Design review of a minibinder against flavodoxin

The target was a flavodoxin from Oceanospirillales, with the sequence: MKTIYIPVGTVTGTAQAVADQVASALTEQGHQVVVDAAPSIAHLNVQAFDAILVVTATTGQGDIPDNLLPFYSELGDVFPLQTGKPFGVIALGDSSYMNFCGAGEKMEERLFELQAVAPVPKVTIDATETVTPDDDALFWLKEWIEVALAS

The starting binder had the sequence: RILEVMERNPQARGVISEEEFRRILRRAAERLFRRLRDRVSDEYGELIEQDLSLEEYAEIYDRLVEVLQ

The two are predicted to dock like this:
């Protein structure tokens, strides 16, 4: 049993729905999950989470959604080291806009800056290619679970 | 030490390229330096602006993180 923190960046609710499906899959495997649409360092520190799994949409031209932006900024300002902690990123975007999945990329870079580790590559889910983003996320999640939550 | 973290987590090394990681460490070092500029040598700013290797940026990053703590 592992504990996973899932900060969510969402504009229209799609990323929230994907995060909820991902959380259900993790819970079915016996893990404890916190899905957080108002993430903060204080919430991250409520307990010693075993992993961080970011689920985020992208807005504007590669920008982080308003609800996730404070967490992104806080991570850079406070610089809370996450040394060796596994993380994953499920990034939603639209390849018809500049900086496809830029919010996911920004969060990935921020977590690498804090010494966290990504045991598998982030998944990018393109709204122009699918109407069922939760299927793509759940397919990716199977590998992430095996590598990130092993042991 | 950041490079030791990556060595202990070999799967993580394969996720991003060495060049991507070099750029990440340069950007992190730049941000740390701006925050810590009153507490560290100005020479760090000059070094960060050069085109350094991954190992050199990691060394600067590690030093700045040590100061932050």
């Amino acid at each position: 049993m592992k504990t996973i923190y899932i900060p969510v960046g969402t504009v229209t609710g799609t990323a929230q729905a994907v995060a909820d499906q991902v959380a259900s899959a993790l819970t079915e495997q016996g893990h404890q999950v916190v899905v957080d649409a108002a993430p903060s360092i204080a919430h991250l520190n409520v307990q010693a989470f075993d992993a961080i799994l970011v689920v985020t949409a992208t807005t504007g031209q590669g920008d982080i959604p308003d609800n996730l932006l404070p967490f992104y900024s806080e991570l850079g300002d406070v610089f809370p080291l996450q040394t060796g902690k596994p993380f994953g990123v499920i990034a939603l975007g639209d390849s018809s806009y500049m900086n496809f999945c830029g919010a996911g990329e920004k969060m990935e870079e921020r977590l690498f800056e804090l010494q966290a580790v990504a045991p598998v590559p982030k998944v990018t889910i393109d709204a122009t290619e699918t109407v069922t983003p939760d299927d793509d996320a759940l397919f990716w999640l199977k590998e992430w679970i095996e590598v990130a939550l092993a042991s | 030490r950041i490079l030791e973290v990556m060595e202990r987590n070999p799967q993580a090394r394969g996720v991003i390229s060495e060049e991507e990681f070099r750029r990440i460490l340069r950007r992190a070092a730049e941000r740390l330096f701006r925050r810590l500029r009153d507490r560290v040598s100005d020479e760090y700013g000059e070094l960060i602006e050069q085109d350094l290797s991954l190992e050199e940026y990691a060394e600067i990053y590690d030093r700045l993180v040590e100061v932050l703590q």

All structures and effects described here were computed, and none was measured by experiment.

With binder asparagine 9 changed to valine and arginine 31 to glycine, the modelled complex seemed more loosely bound. Val9 kept the contact with target Val117, but Gly31 gave up a salt bridge to target Glu113 and packing against Gly76. The lost bridge was a plausible cause, though the changes were not separated. Neither was kept.

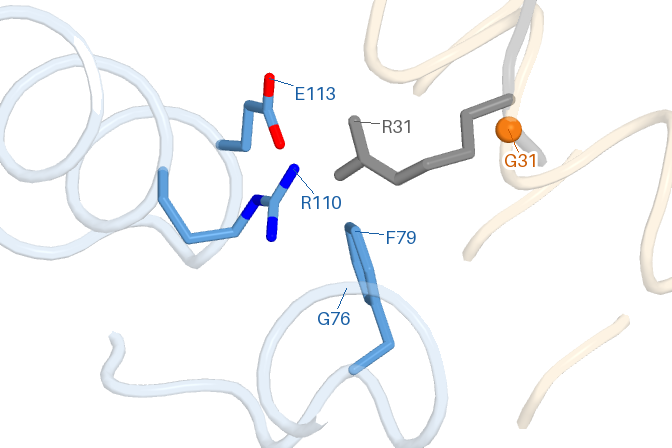
Arginine 31 to glycine near target Gly76, Phe79, Arg110 and Glu113, with the old side chain gray, the new one orange and target residues blue. Only one of the repeated predictions is pictured each time, with dashes for its possible hydrogen bonds; the text goes by what most predictions agree on, which may be fewer bonds.

The binder bearing arginine 27 to histidine and tyrosine 61 to tryptophan was predicted to stick far worse than the parent sequence, and was dropped. Arg27 had formed a salt bridge with target Glu109, while Tyr61 had rested on target Phe79 and Gln115 and hydrogen-bonded to the Glu113 backbone. Histidine is shorter and mostly uncharged, and tryptophan lacks the hydroxyl, so either could have mattered. The mutant could not be placed reliably on the target.

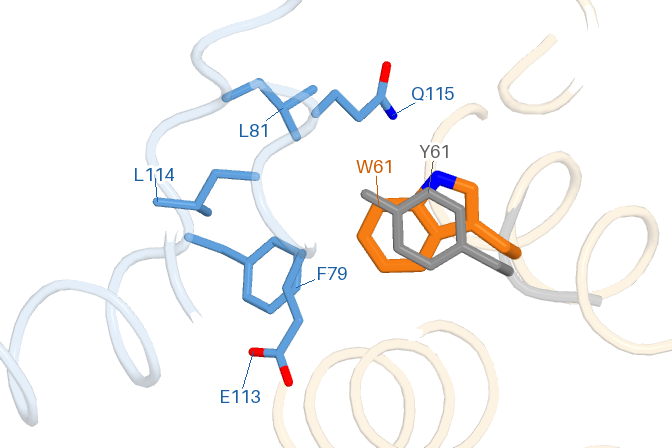
Tyrosine 61 to tryptophan, with target Phe79, Leu81, Glu113, Leu114 and Gln115.

Changing arginine 1 to serine had an essentially neutral predicted effect. Neither side chain at the binder's tip held a steady target contact, and although binder Gln11 came away from target Pro119, this seemed to cost little. Arg1 stayed.

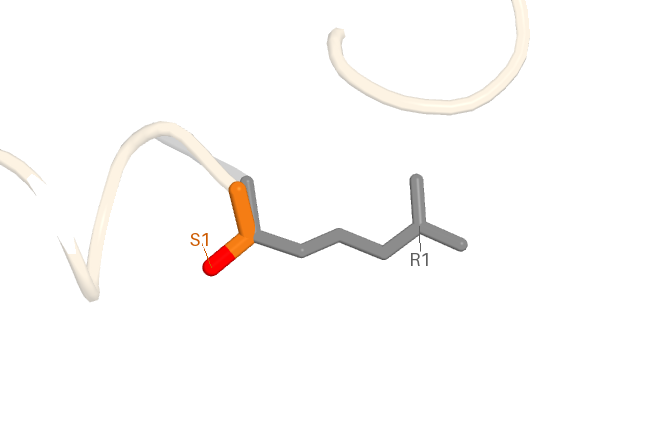
Arginine 1 to serine, with no target residue close enough to draw.

Against the parent sequence, the mutant combining arginine 31 to glycine with glutamine 69 to leucine was computed to be far weaker. It again removed the salt bridge to target Glu113, and glycine also tends to destabilize a helix. Gln69, at the binder's end, had only grazed target Leu81. With no trustworthy model of the bound mutant, the loss could not be assigned to either change, and both were discarded.

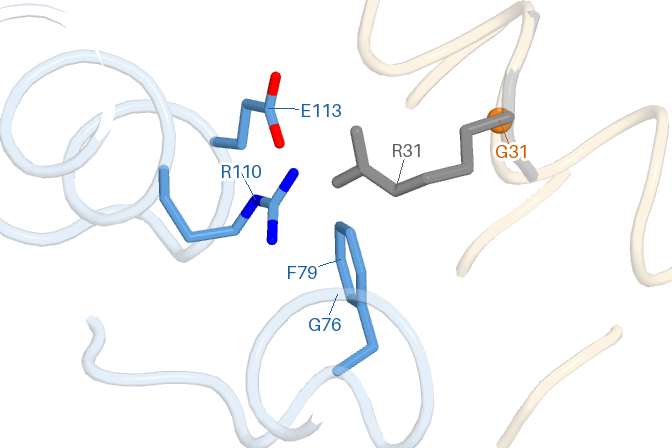
Arginine 31 to glycine, laid onto the earlier design's pose, with target Gly76, Phe79, Arg110 and Glu113.

Taken on its own, glutamate 20 to arginine appeared to favor binding in the prediction. Glu20, on the binder's second helix, had made no lasting contact, whereas Arg20 formed salt bridges with target Glu108 and Glu109. Putting a positive charge in place of a negative one beside this acidic patch probably outweighed the nearness of target Lys122. This mutant became the parent sequence.

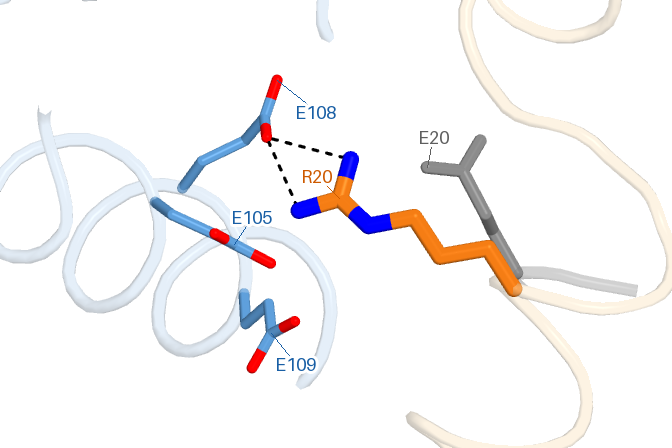
Glutamate 20 to arginine, with target Glu105, Glu108 and Glu109.

The tyrosine 57 to phenylalanine mutant, modelled with the target, was seemingly no different as a binder. Neither ring engaged the target from this spot on the binder's fourth helix, so removing the hydroxyl cost no interface bond. Tyr57 was retained.

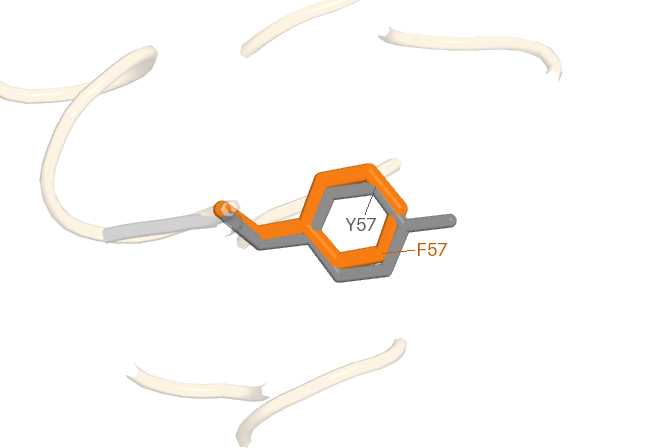
Tyrosine 57 to phenylalanine, with no target residue near enough to show.

With arginine 1 to serine, now made alongside Arg20, the predicted complex seemed about as tightly bound as before. The position again had no steady partner on the target, and the parent sequence stood.

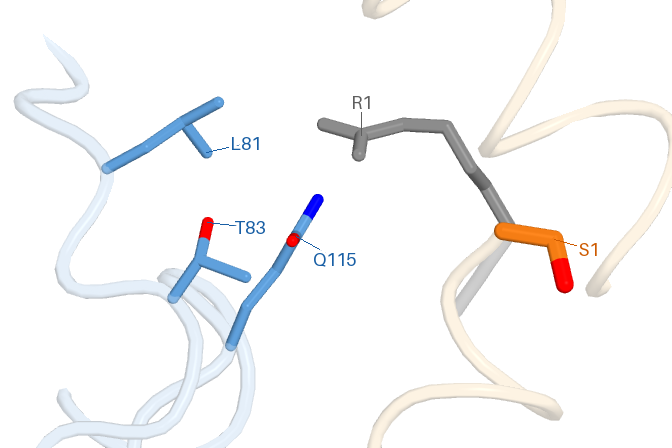
Arginine 1 to serine, with target Leu81, Thr83 and Gln115.

The binder bearing phenylalanine 21 to tyrosine was expected to stick about as well as the parent sequence. Phe21, on the second helix, had only brushed target Phe112, and Tyr21 lay more fully against it. The closer contact brought no clear gain, and the change was not adopted.

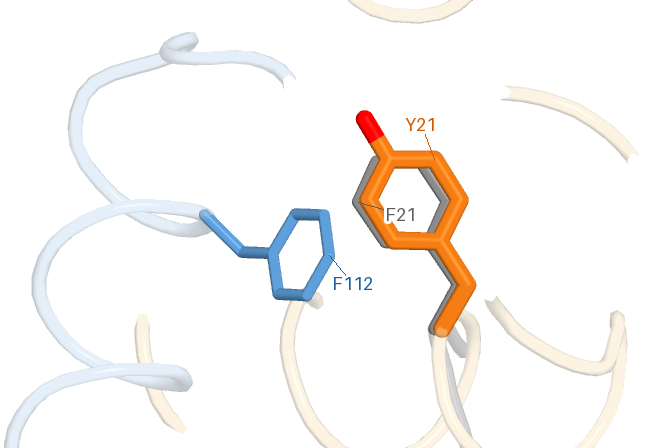
Phenylalanine 21 to tyrosine, with target Phe112.

Changing valine 5 to isoleucine together with isoleucine 16 to valine had a favorable predicted effect. In the first helix, the longer Ile5 packed against target Thr83 and Gln115, which valine had hardly reached. The shorter Val16 withdrew from target Phe112, and binder Val15 left target Ala118, Val120 and Pro121. Meanwhile the binder loop settled in: Asn9 met Phe112 and hydrogen-bonded to the Ala118 backbone, and Pro10 rested on Pro119. This rearrangement may have explained the gain, but neither change could be credited alone. Both entered the parent sequence.

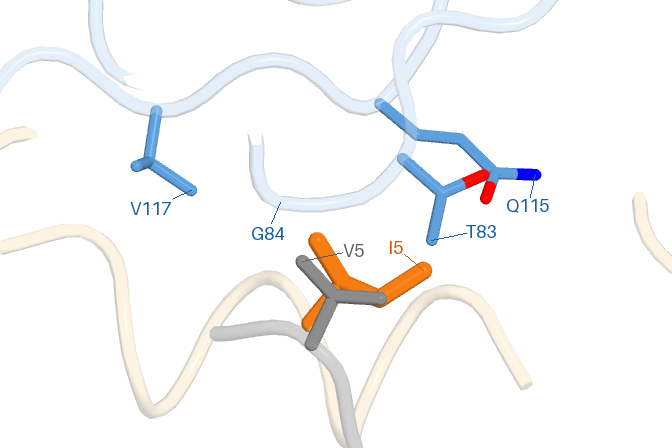
Valine 5 to isoleucine, with target Thr83, Gly84, Gln115 and Val117.

Compared with that parent sequence, asparagine 9 to tryptophan was predicted to be far weaker. Trp9 lay on target Val117 and Pro119 but lost the Phe112 contact and the bond to the Ala118 backbone. Binder Gln11 lost its own hold on those same residues, and Pro10 left Pro119. The large ring apparently could not stand in for a small amide that seated the loop, and Asn9 stayed.

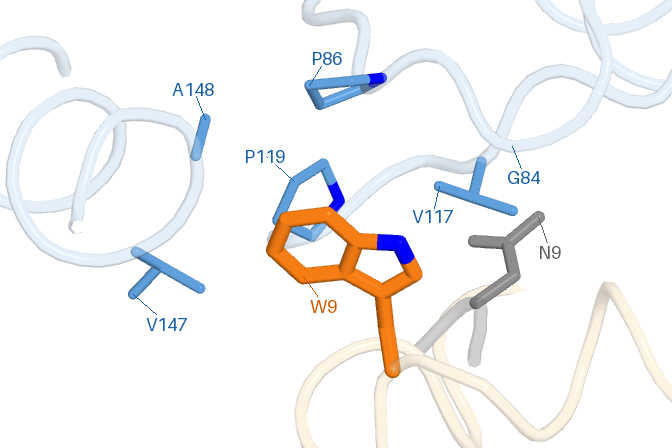
Asparagine 9 to tryptophan, with the old binder laid onto the new pose and target Gly84, Pro86, Val117, Pro119, Val147 and Ala148 drawn.

By itself, phenylalanine 21 to valine appeared to disfavor modelled binding strongly. In the current parent sequence Phe21 packed against target Phe112, and Val21 fell short of it. Binder Ile5 also lost target Thr83, and Gln11 its bond to Ala118. Since tyrosine had been tolerated, the position seemed to need a large side chain, probably an aromatic one. Phe21 was kept.

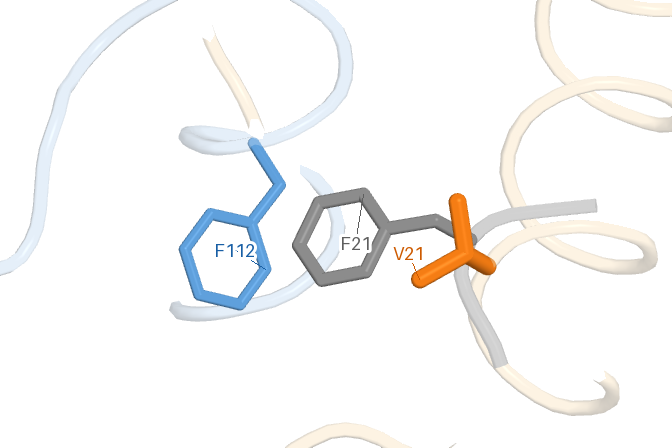
Phenylalanine 21 to valine, with target Phe112.

The proline 10 to threonine mutant was, in the model, a weaker binder and was set aside. Pro10 had lain against target Pro119, while Thr10 found no steady partner. Binder Asn9 gained a bond to the target's Ala116 backbone, but Gln11 lost Phe112 and its Ala118 bond. Proline's rigid ring may have shaped the loop as well as supplying a contact.

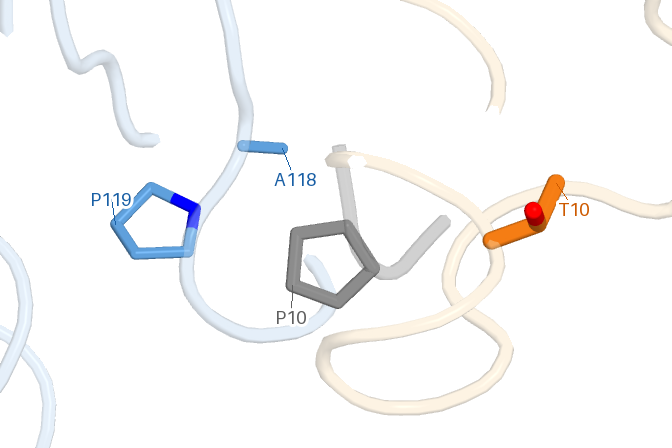
Proline 10 to threonine, with target Ala118 and Pro119.

With asparagine 9 to alanine, the computed complex seemed more loosely bound. Ala9 still touched target Val117, but lost Phe112 and had no amide to offer the Ala118 backbone. Binder Pro10 and Gln11 again slipped from their places. Because both a smaller and a larger side chain had fared worse, asparagine's particular shape and hydrogen bonding seemed to matter, and it remained.

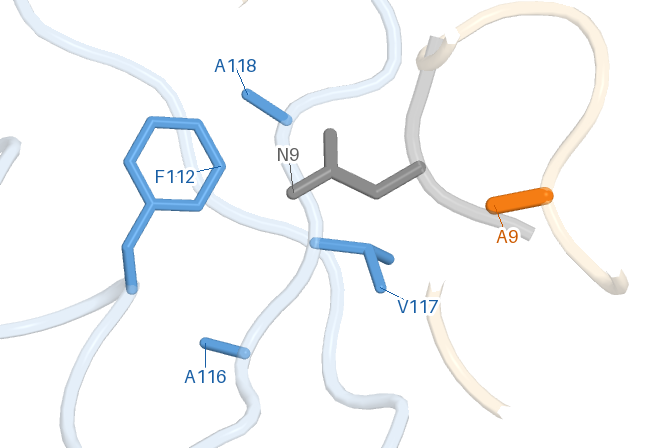
Asparagine 9 to alanine, with target Phe112, Ala116, Val117 and Ala118.

The binder bearing asparagine 9 to arginine and tyrosine 61 to histidine was predicted to stick far worse than the parent sequence. Arg9 only skimmed target Gln115 and Val117, without the Ala118 bond. His61 kept the bond to the target's Glu113 backbone and still lay against Gln115, but lost Phe79 and the hydrogen bond to Gln115. Separate parts of the interface suffered at once, so the blame could not be divided. Neither change went forward.

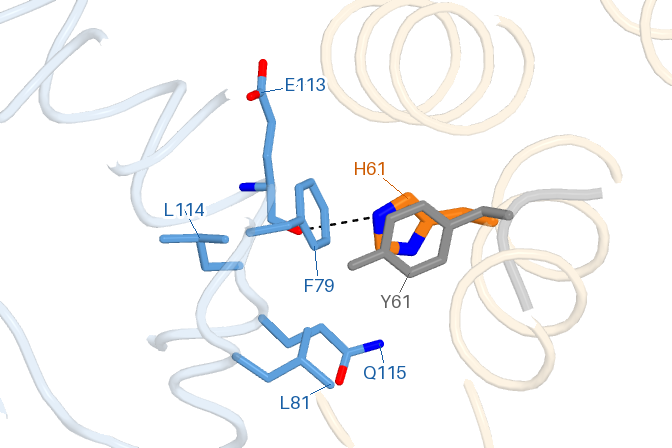
Tyrosine 61 to histidine, with target Phe79, Leu81, Glu113, Leu114 and Gln115.

Changing glutamine 69 to leucine alone had a strongly unfavorable predicted effect and was not kept. Leu69 packed against target Leu81, a reasonable hydrophobic pairing, yet binder Asn9 lost Phe112 and Ala118, and Pro10 lost Pro119. The contacts did not explain why a terminal change disturbed that loop. The result also meant that the earlier pairing with Gly31 could not be read as evidence about Arg31 alone.

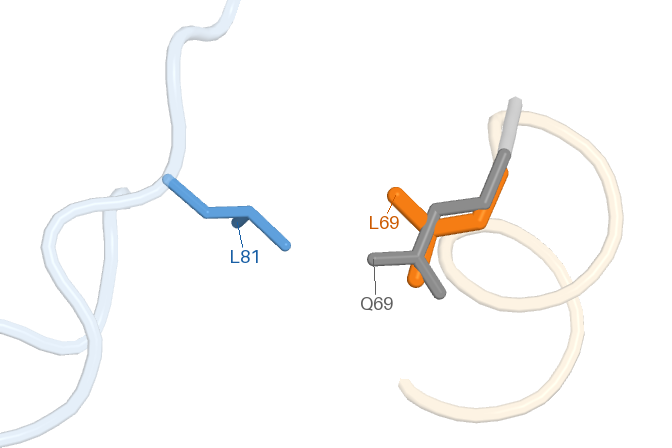
Glutamine 69 to leucine, with target Leu81.

Relative to the parent sequence, phenylalanine 21 to tyrosine plus alanine 28 to phenylalanine was computed to be far weaker. Ala28, on the second helix, had fitted against target Phe79 and Glu113. Phe28 left Phe79 and lay across Glu109, Phe112 and Glu113, while Tyr21 scarcely met Phe112 and binder Gln11 lost Ala118 and Pro121. Crowding by Phe28 was the likelier cause, although Tyr21 had proved neutral only in an earlier parent sequence. Both were dropped.

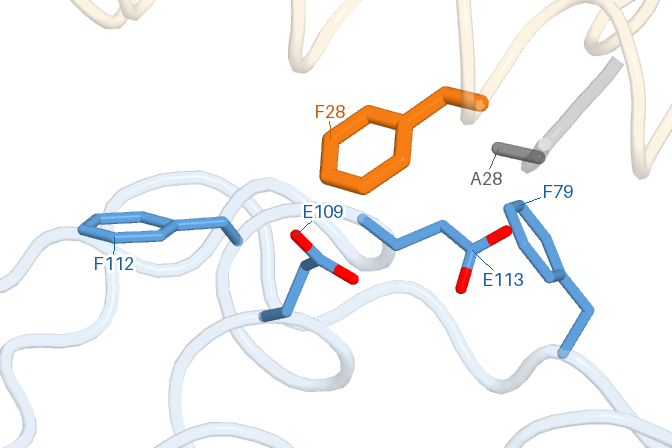
Alanine 28 to phenylalanine, with target Phe79, Glu109, Phe112 and Glu113.

Taken together, arginine 8 to leucine and leucine 32 to methionine appeared to disfavor predicted binding. Leu8 packed on target Val117, which Arg8 had just grazed, and Met32 kept leucine's contact with target Phe79. However, binder Asn9 and Gln11 both left Phe112, and Gln11 lost its Ala118 bond. The added hydrophobic contact seemingly did not repay the disturbed loop, but neither change was isolated, and neither was kept.

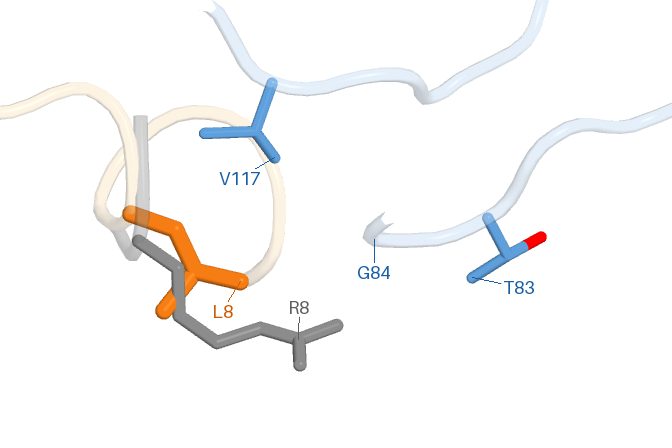
Arginine 8 to leucine, with target Thr83, Gly84 and Val117.

The best design carried valine 5 to isoleucine, isoleucine 16 to valine and glutamate 20 to arginine. It was predicted to bind far better than the starting binder, with a confidently modelled interface. Its sequence was: RILEIMERNPQARGVVSEERFRRILRRAAERLFRRLRDRVSDEYGELIEQDLSLEEYAEIYDRLVEVLQ

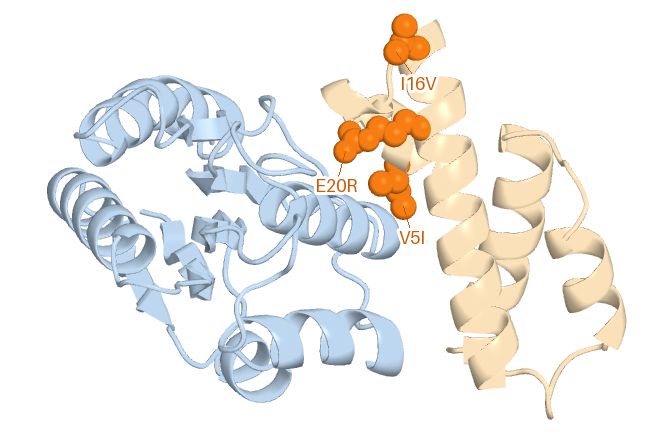
The whole final complex, with the target pale blue, the binder pale orange and the side chains that differ from the start as orange spheres.

The predictions favored positive charge along the binder's second helix, facing the target's glutamates: Arg20 at Glu108 and Glu109, Arg27 at Glu109 and Arg31 at Glu113. Only Arg20 was tested alone. They also favored covering target Phe112 with a large ring at binder position 21, beside Ile24. Target Phe79 was surrounded by binder Ala28, Leu32, Leu68 and Tyr61, the last also supplying hydrogen bonds, while Ile5 filled the space by target Thr83 and Gln115. The most sensitive feature appeared to be the binder loop of Asn9, Pro10 and Gln11, where amides bonded to the target's Ala118 backbone and proline rested on Pro119.

The models argued against replacing Asn9 or Pro10, shrinking position 21 or putting leucine at 69, and less certainly against bulk at 28 or replacing Arg27, Arg31 or Tyr61. The changes at positions 1 and 57 made little difference. New hydrophobic contacts were not favored when they came at the loop's expense.